The binder covered a patch formed by the N-terminal end and two helices of its target, a DeoR family transcriptional regulator from Vibrio taketomensis.

Target sequence: MLAQQRKSIIEAMVKEKGSLKVSDLSEEFNVSQETIRRDIDKLQEECTNIVKIHGGVCYVSDNGVPSTVRKNLLVEEKLELAKISFFN

Starting sequence of the 94-residue minibinder: SPSRVKASKAADKILDKLEEKLIKKYGLNNKAAQEAYSRIENILDKYADVDVPEADVDFMLDLAEQAVDNVGDSKKMKKIEDKFEEILEEAKNQ

Predicted complex (target, then binder):
Amino acid sequence: MLAQQRKSIIEAMVKEKGSLKVSDLSEEFNVSQETIRRDIDKLQEECTNIVKIHGGVCYVSDNGVPSTVRKNLLVEEKLELAKISFFN
Amino acid sequence: SPSRVKASKAADKILDKLEEKLIKKYGLNNKAAQEAYSRIENILDKYADVDVPEADVDFMLDLAEQAVDNVGDSKKMKKIEDKFEEILEEAKNQ
């Protein structure tokens, strides 16, 4: 499989699922994690909706916040605000 | 010390050139071209952490062009793949 073909599939998968791990993609395509990291680096350069994250890749809506990261950030931010409010 | 680069960084350059030329000559759906690309990709990624002299990167770029010209010739492709591995293995031991 050429890298262009693999990257197109990864982009579609991340758009559908919100985020994917390098380890899961490495198993899916039967390639090394280094190969997947290189694909993700290229996708991030080519696609404004793709953002590299620790151990993976996520899809960012046109509003500039990745769908999965935005969901996780909102949960973490609410927990942090609740902790602050509890101690005040 | 001589100018050296990580094989992972060199692989970006080598694989981009290889893929571009394979697509131009054989199109996207040629299985022999896809397999040649995948084998060279796997070799380069096996040595991703090795520091490689820049002269050897230039030589590997020439090997990639030879691979483009010899897709479908399994004997010549094996020799080219073995030469990639030889260069990277030697650099690893320096």

On the target, the patch ran from Met1 through Arg6 and continued across Val31, Ser32, Glu34, Thr35, Arg38 and Lys42. The binder met it mainly with its first two helices. All structures and outcomes described here were computed, with each design judged at its predicted interface, and none was measured.

Every swap was made in the binder, and each variant was built on and compared with the baseline, the best design up to that point.

## Variant 1: Asp12Thr and Asn42Ala

Binder Asp12, in helix 1, rested against target Arg38, while Asn42, in helix 2, had no stable contact. The pair was predicted to boost binding and became the baseline.

Thr12 only grazed target Arg38 and Lys42, and Ala42 stayed clear. Binder Gln34 now packed on target Met1, and binder Asp45 hydrogen-bonded to target Ser32. The gain may have come from a subtle reseating, which could not be assigned to either swap.

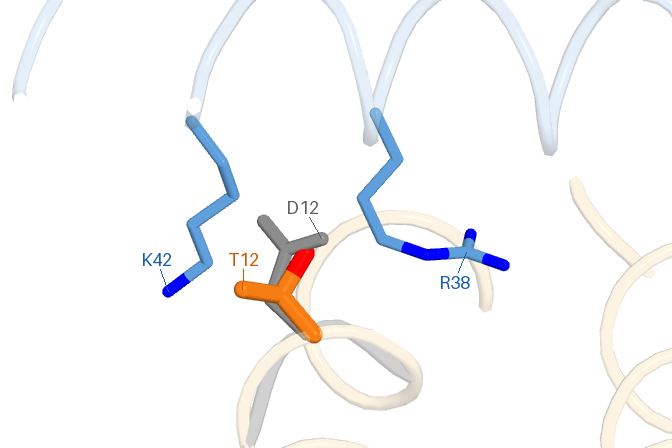
Asp12Thr near target Arg38 and Lys42, with the old side chain gray, the new one orange and target residues blue. The close-ups each come from a single predicted structure, whose polar contacts are dashed; some don't hold up in repeat predictions, and the text doesn't count them.

## Variant 2: Thr12Ile and Leu15Ala

Both helix 1 residues brushed target Arg38, and Thr12 also brushed Lys42. Computed binding went down sharply.

Ile12 packed on Arg38, but Ala15 lost touch, and binder Glu41 and Asp45 stopped packing on target Thr35. Reshaping helix 1 may have unsettled the neighboring helix.

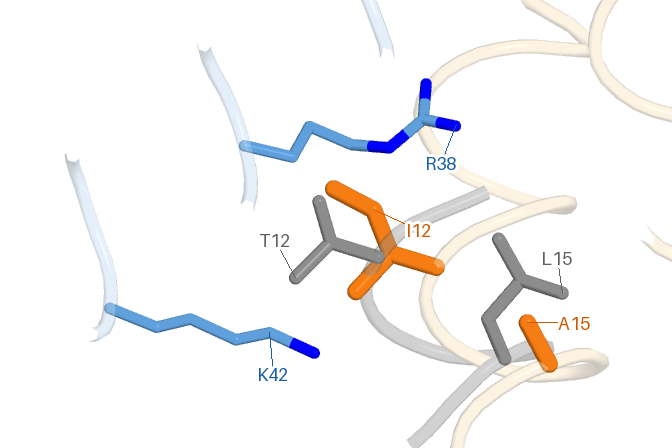
Thr12Ile and Leu15Ala beside target Arg38 and Lys42.

## Variant 3: Ile23Val and Asp45Asn

Binder Ile23, in helix 1, packed on target Leu2. Asp45, in helix 2, engaged target Ser32, Glu34 and Thr35 and formed a salt bridge with Arg38. The modelled interface deteriorated badly.

The shorter Val23 scarcely reached Leu2. Neutral Asn45 hydrogen-bonded to Ser32, Thr35 and Arg38 but could not form a salt bridge. Either the lost packing or the lost charge could have been responsible.

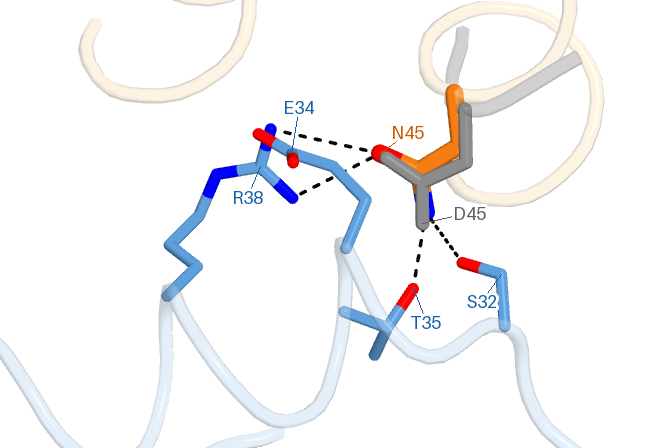
Asp45Asn among target Ser32, Glu34, Thr35 and Arg38.

## Variant 4: Ala48Pro

Binder Ala48 lay in a loop against target Glu34. The swap was computed to be favorable and was carried forward.

Pro48 kept that contact. Proline restricts the backbone, so it may have held the loop in a suitable shape. The gain came even though binder Asp45 lost its bond to target Ser32 and sat near the like-charged Glu34.

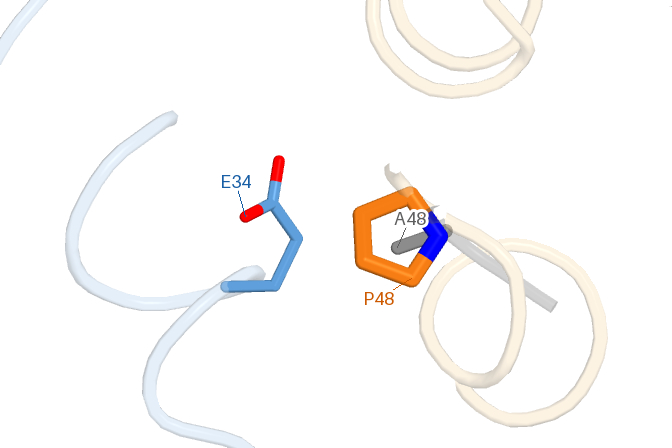
Ala48Pro next to target Glu34.

## Variant 5: Ser8Arg and Glu20Ser

In binder helix 1, Ser8 lightly touched target Glu34, and Glu20 made no lasting contact. By the model, this variant was far less likely to bind.

Arg8 formed salt bridges with target Glu34 and Asp41, but also lay against Arg37 and Arg38 and near Lys52. Ser20 touched nothing. Binder Pro48 lost its hold on Glu34, suggesting that the long arginine disturbed the existing fit.

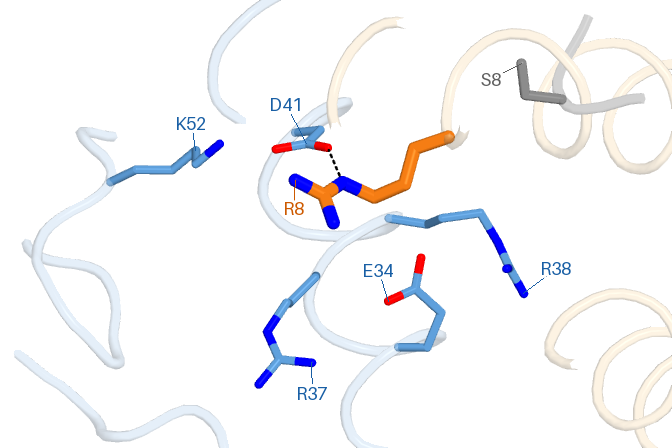
Ser8Arg with target Glu34, Arg37, Arg38, Asp41 and Lys52.

## Variant 6: Ser8Arg

Here binder Ser8, at the fringe of target Glu34, was replaced alone. The swap was predicted to diminish binding greatly.

Arg8 made the same two salt bridges and again approached target Lys52, while binder Asp45 stopped packing on Glu34. Arginine was thus sufficient for a large loss, perhaps because its bulk and charge suited this partly positive surface poorly.

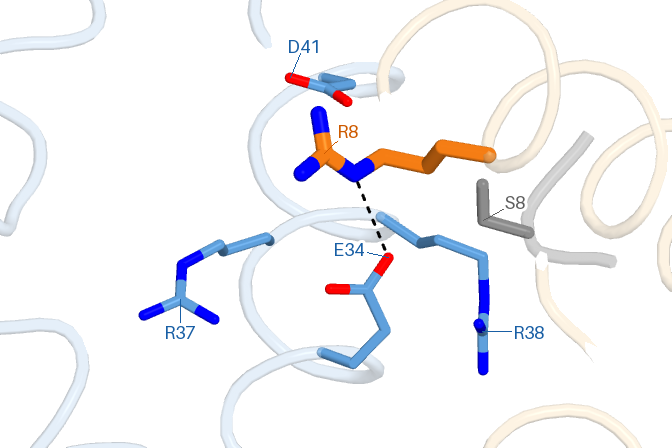
Ser8Arg facing target Glu34, Arg37, Arg38 and Asp41.

## Variant 7: Gln34Lys and Glu41Asp

In binder helix 2, Gln34 skimmed target Met1, Leu2 and Gln5. Glu41 formed salt bridges with target Arg6 and Arg38 and packed on Thr35. The combination was computed to be highly unfavorable.

The model could not place this binder reliably, so its contacts were unknown. Aspartate may have been too short to reach the arginines, or lysine unwelcome near the target's amino terminus.

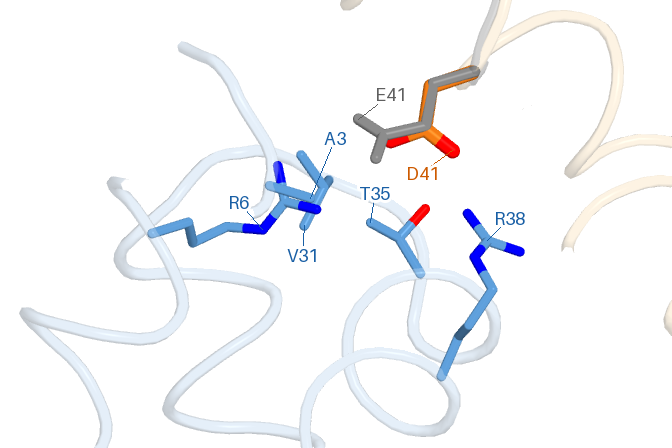
Glu41Asp overlaid on the earlier pose, with target Ala3, Arg6, Val31, Thr35 and Arg38.

## Variant 8: Gln66Ile

Binder Gln66, in helix 3, had no regular contact with the target. Computed binding went down.

Ile66 made none either, so the contacts did not explain the decline.

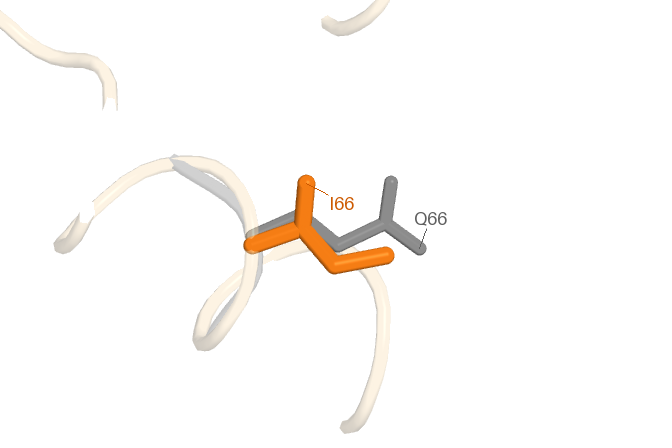
Gln66Ile, with no target residue close enough to draw.

## Variant 9: Asp51Glu and Glu54Leu

Neither binder Asp51, in a strand, nor Glu54, in helix 3, touched the target consistently. The modelled interface improved, and both swaps entered the baseline.

The new residues also stayed off the target, and binder Glu41 even lost its salt bridge to target Arg38. An indirect effect through the binder's fold was possible, but the contacts offered no explanation.

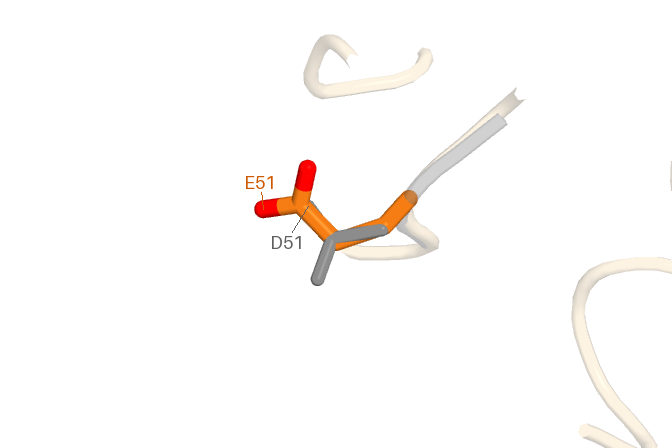
Asp51Glu, with no target residue within drawing range.

## Variant 10: Ser8Arg and Ser74Lys

Binder Ser8 still grazed target Glu34, whereas Ser74, in helix 4, had no steady partner. Predicted binding fell steeply.

Lys74 made no contact. Arg8 again paired with target Glu34 and Asp41, this time pressing on the positive Arg37. As before, the new salt bridges apparently failed to offset an awkward fit.

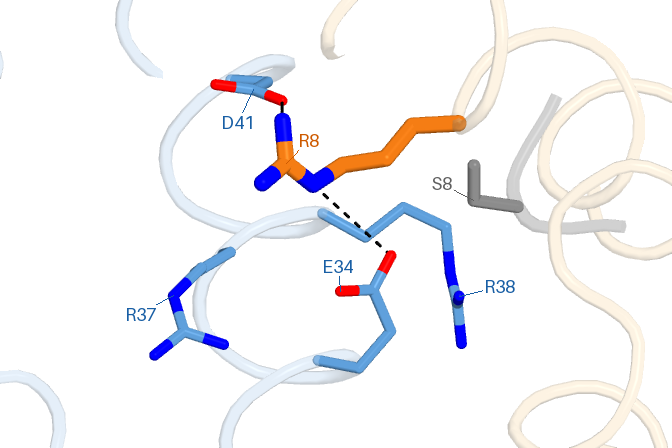
Ser8Arg alongside target Glu34, Arg37, Arg38 and Asp41.

## Variant 11: Ala11Met and Asp16Ser

On binder helix 1, Ala11 just reached target Arg38, and Asp16 formed a salt bridge with target Lys42. The model rated this variant much less likely to bind.

Met11 added little contact despite its size, and Ser16 no longer engaged the target. Losing the charge pair was the likelier cause, although neither swap was tested alone.

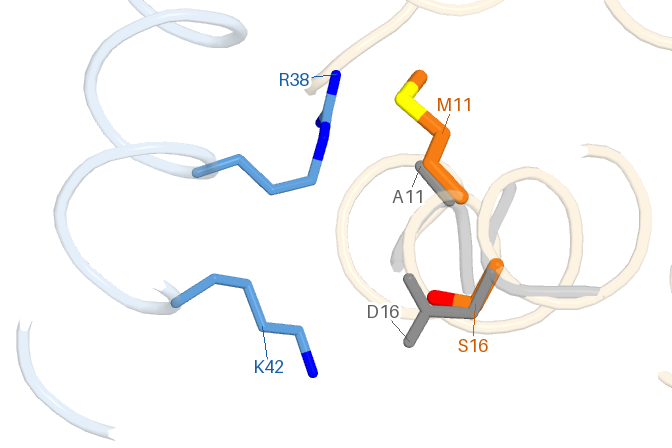
Asp16Ser and Ala11Met near target Arg38 and Lys42.

## Variant 12: Glu19Met and Asp45Tyr

Binder Glu19, in helix 1, hydrogen-bonded to the backbone of target Ala3 and Gln4. Asp45 bonded to target Thr35 and paired with Arg38. These swaps were predicted to diminish binding severely.

No dependable binding arrangement emerged. Two carboxylates had given way to largely nonpolar side chains, which probably removed polar anchors from both ends of the interface.

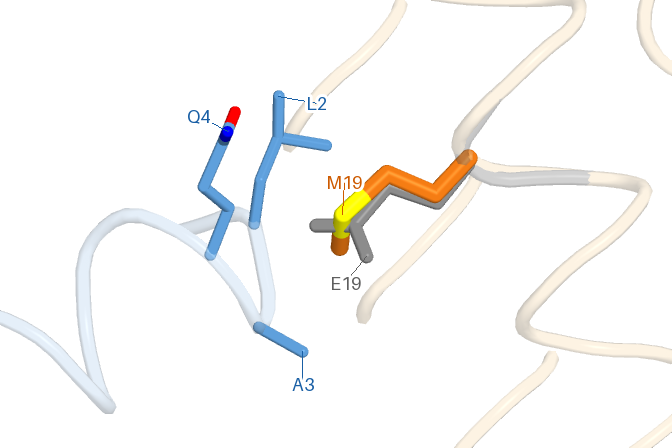
Glu19Met overlaid on the earlier pose, beside target Leu2, Ala3 and Gln4.

## Variant 13: Thr12Asn and Glu41Met

Binder Thr12 by now packed on target Arg38, while Glu41 paired with target Arg6 and leaned on Thr35. The modelled interface deteriorated markedly.

Asn12 preserved the Arg38 contact. Met41 packed on target Val31 and Thr35 but left Arg6 without its partner, suggesting that nonpolar contact was a poor substitute for the salt bridge. Asn12 may also have contributed.

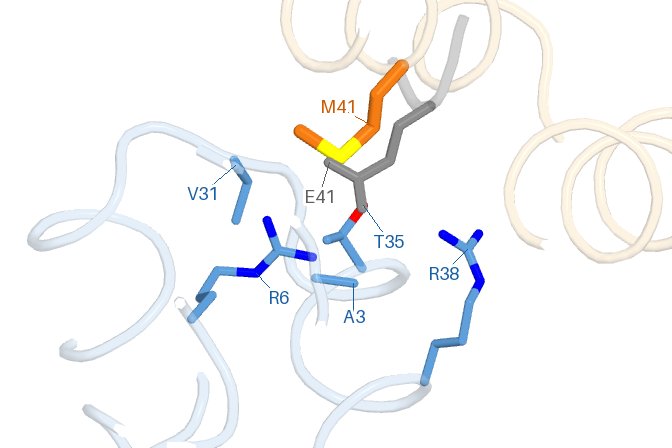
Glu41Met among target Ala3, Arg6, Val31, Thr35 and Arg38.

## Variant 14: Gln34Leu

In the current baseline, binder Gln34 lay against target Leu2. Replacing it was computed to be strongly unfavorable.

Leu34 packed on the same residue, leaving no obvious reason in the contacts. This position may have preferred a neutral polar group despite its hydrophobic neighbor.

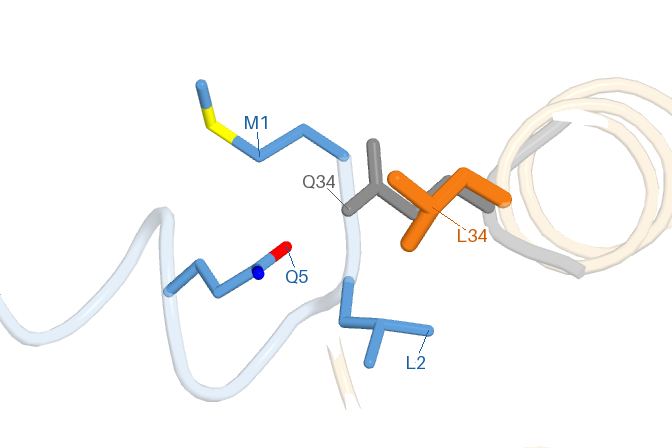
Gln34Leu by target Met1, Leu2 and Gln5.

## Variant 15: Glu19Lys

This swap reversed the charge of binder Glu19, which bonded to the backbone of target Ala3 and Gln4. Computed binding dropped a long way.

The binder's placement became uncertain. Backbone NH groups at the start of a helix are exposed and welcome a carboxylate. Lysine, like the earlier methionine, probably could not provide that cap.

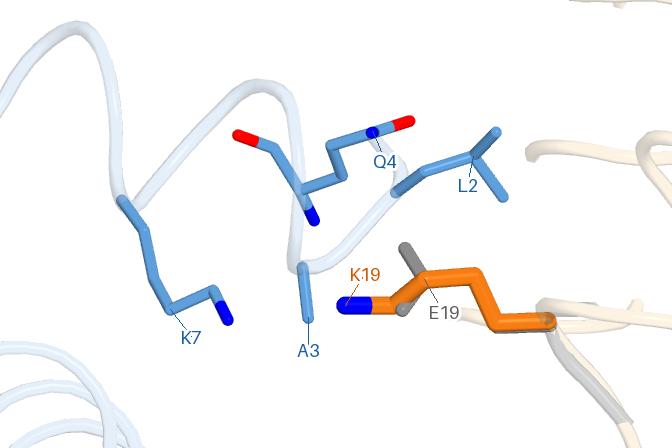
Glu19Lys overlaid on the earlier pose, near target Leu2, Ala3, Gln4 and Lys7.

## Variant 16: Leu28Asp

Binder Leu28, in a loop, hydrogen-bonded through its backbone to target Gln5. With the swap, the design was far less likely to bind, by the model.

Asp28 lost that bond and only brushed target Leu2. A side chain can influence its own backbone, and aspartate may have pulled the loop out of position.

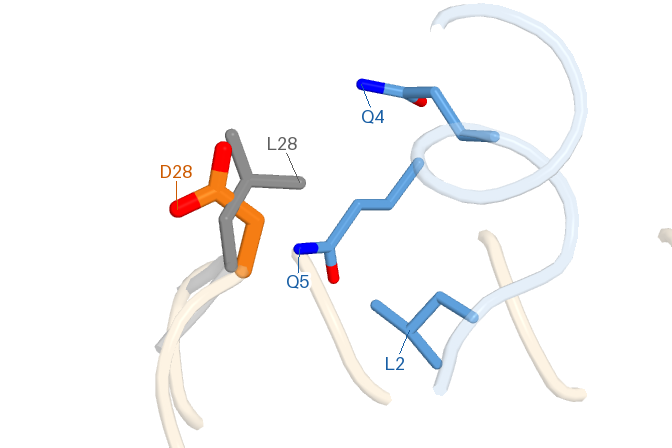
Leu28Asp near target Leu2, Gln4 and Gln5.

## Variant 17: Tyr37Glu and Asp45Tyr

Binder Tyr37, in helix 2, covered target Leu2 and Ala3, while Asp45 held target Thr35 and Arg38. The modelled interface suffered a large deterioration.

The complex could not be predicted with confidence. Placing a charge against nonpolar residues and a bulky ring in a polar site could each have been disruptive.

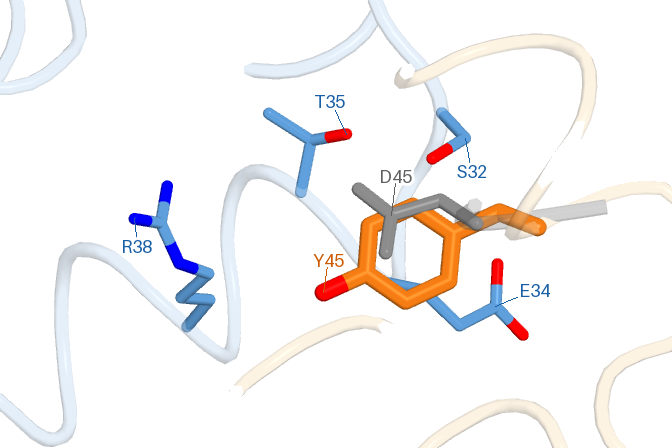
Asp45Tyr with target Ser32, Glu34, Thr35 and Arg38.

## Variant 18: Leu28Glu and Gln34Asn

Binder Leu28 supplied the backbone bond to target Gln5, and binder Gln34 packed on target Leu2. Computed binding was essentially unchanged, so the baseline stayed.

Unlike aspartate, Glu28 kept the backbone bond, and it added a hydrogen bond to target Gln4. Asn34 retained both an amide and the Leu2 contact. Preserving these features probably allowed the pair to be tolerated, though opposing effects could have cancelled.

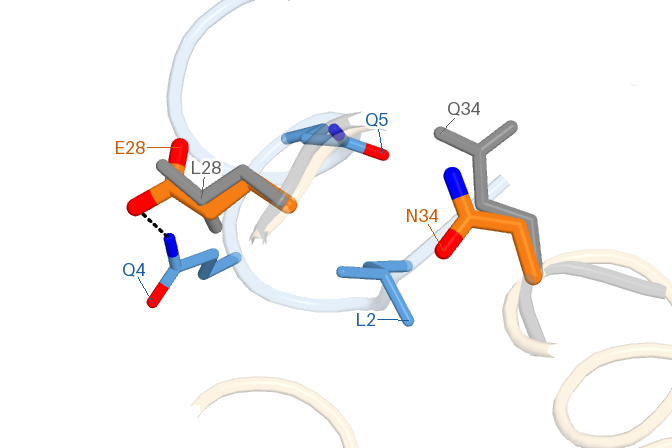
Leu28Glu and Gln34Asn beside target Leu2, Gln4 and Gln5.

## Variant 19: Tyr37Ile

The ring of binder Tyr37 rested on target Leu2 and Ala3. The swap was predicted to diminish binding substantially.

Ile37 hardly met Leu2 and lost Ala3. Hydrophobicity alone seemed insufficient without the reach and breadth of the ring.

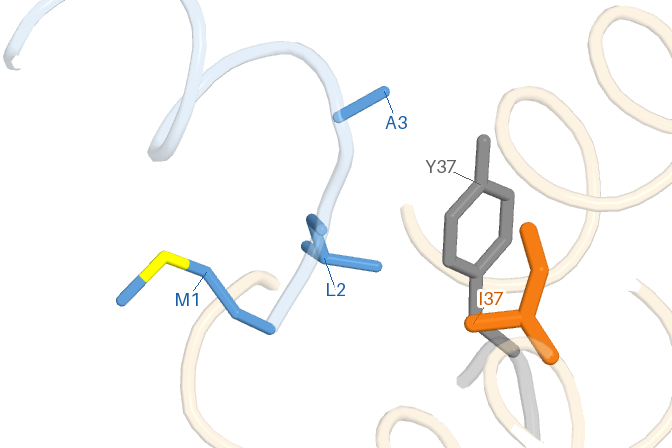
Tyr37Ile facing target Met1, Leu2 and Ala3.

## The resulting design

The best design overall was variant 9, carrying Asp12Thr, Asn42Ala, Ala48Pro, Asp51Glu and Glu54Leu. Its interface was modelled with confidence, and it was predicted to bind far better than the starting design.

Final sequence: SPSRVKASKAATKILDKLEEKLIKKYGLNNKAAQEAYSRIEAILDKYPDVEVPLADVDFMLDLAEQAVDNVGDSKKMKKIEDKFEEILEEAKNQ

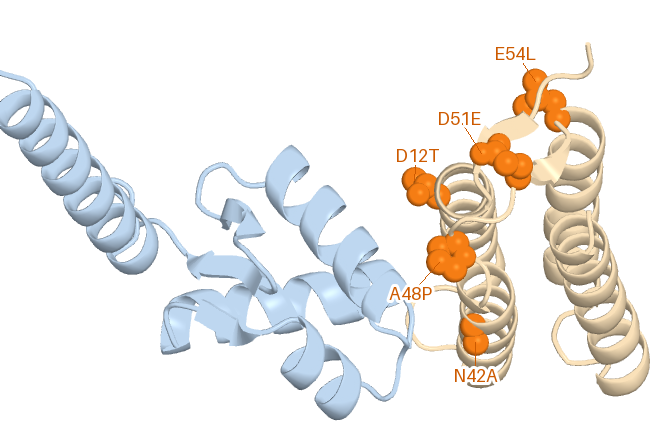
The whole final complex, with the target pale blue, the binder pale orange and side chains that differ from the start as orange spheres.

## What this target wants

At the target's N-terminal end, the predictions favored a carboxylate at binder position 19 for the Ala3 and Gln4 backbone, and a broad ring at 37 over Leu2 and Ala3. Binder Ile23 and a neutral amide at 34 also packed on target Leu2, while binder Ser38 bonded to the backbone of target Met1. Binder position 28 fared best when its backbone bond to target Gln5 survived.

Across the charged surface, the predictions favored keeping binder Glu41, Asp45 and Asp16 opposite target Arg6, Arg38 and Lys42, respectively, although these were only ever changed alongside other swaps. Proline suited binder position 48, and threonine at 12 was part of a favorable pair.

The model disfavored arginine at binder position 8, lysine at 19, aspartate at 28, leucine at 34 and isoleucine at 37 or 66. Above all, it favored preserving the acidic anchors and the packing around target Leu2 over adding new contacts.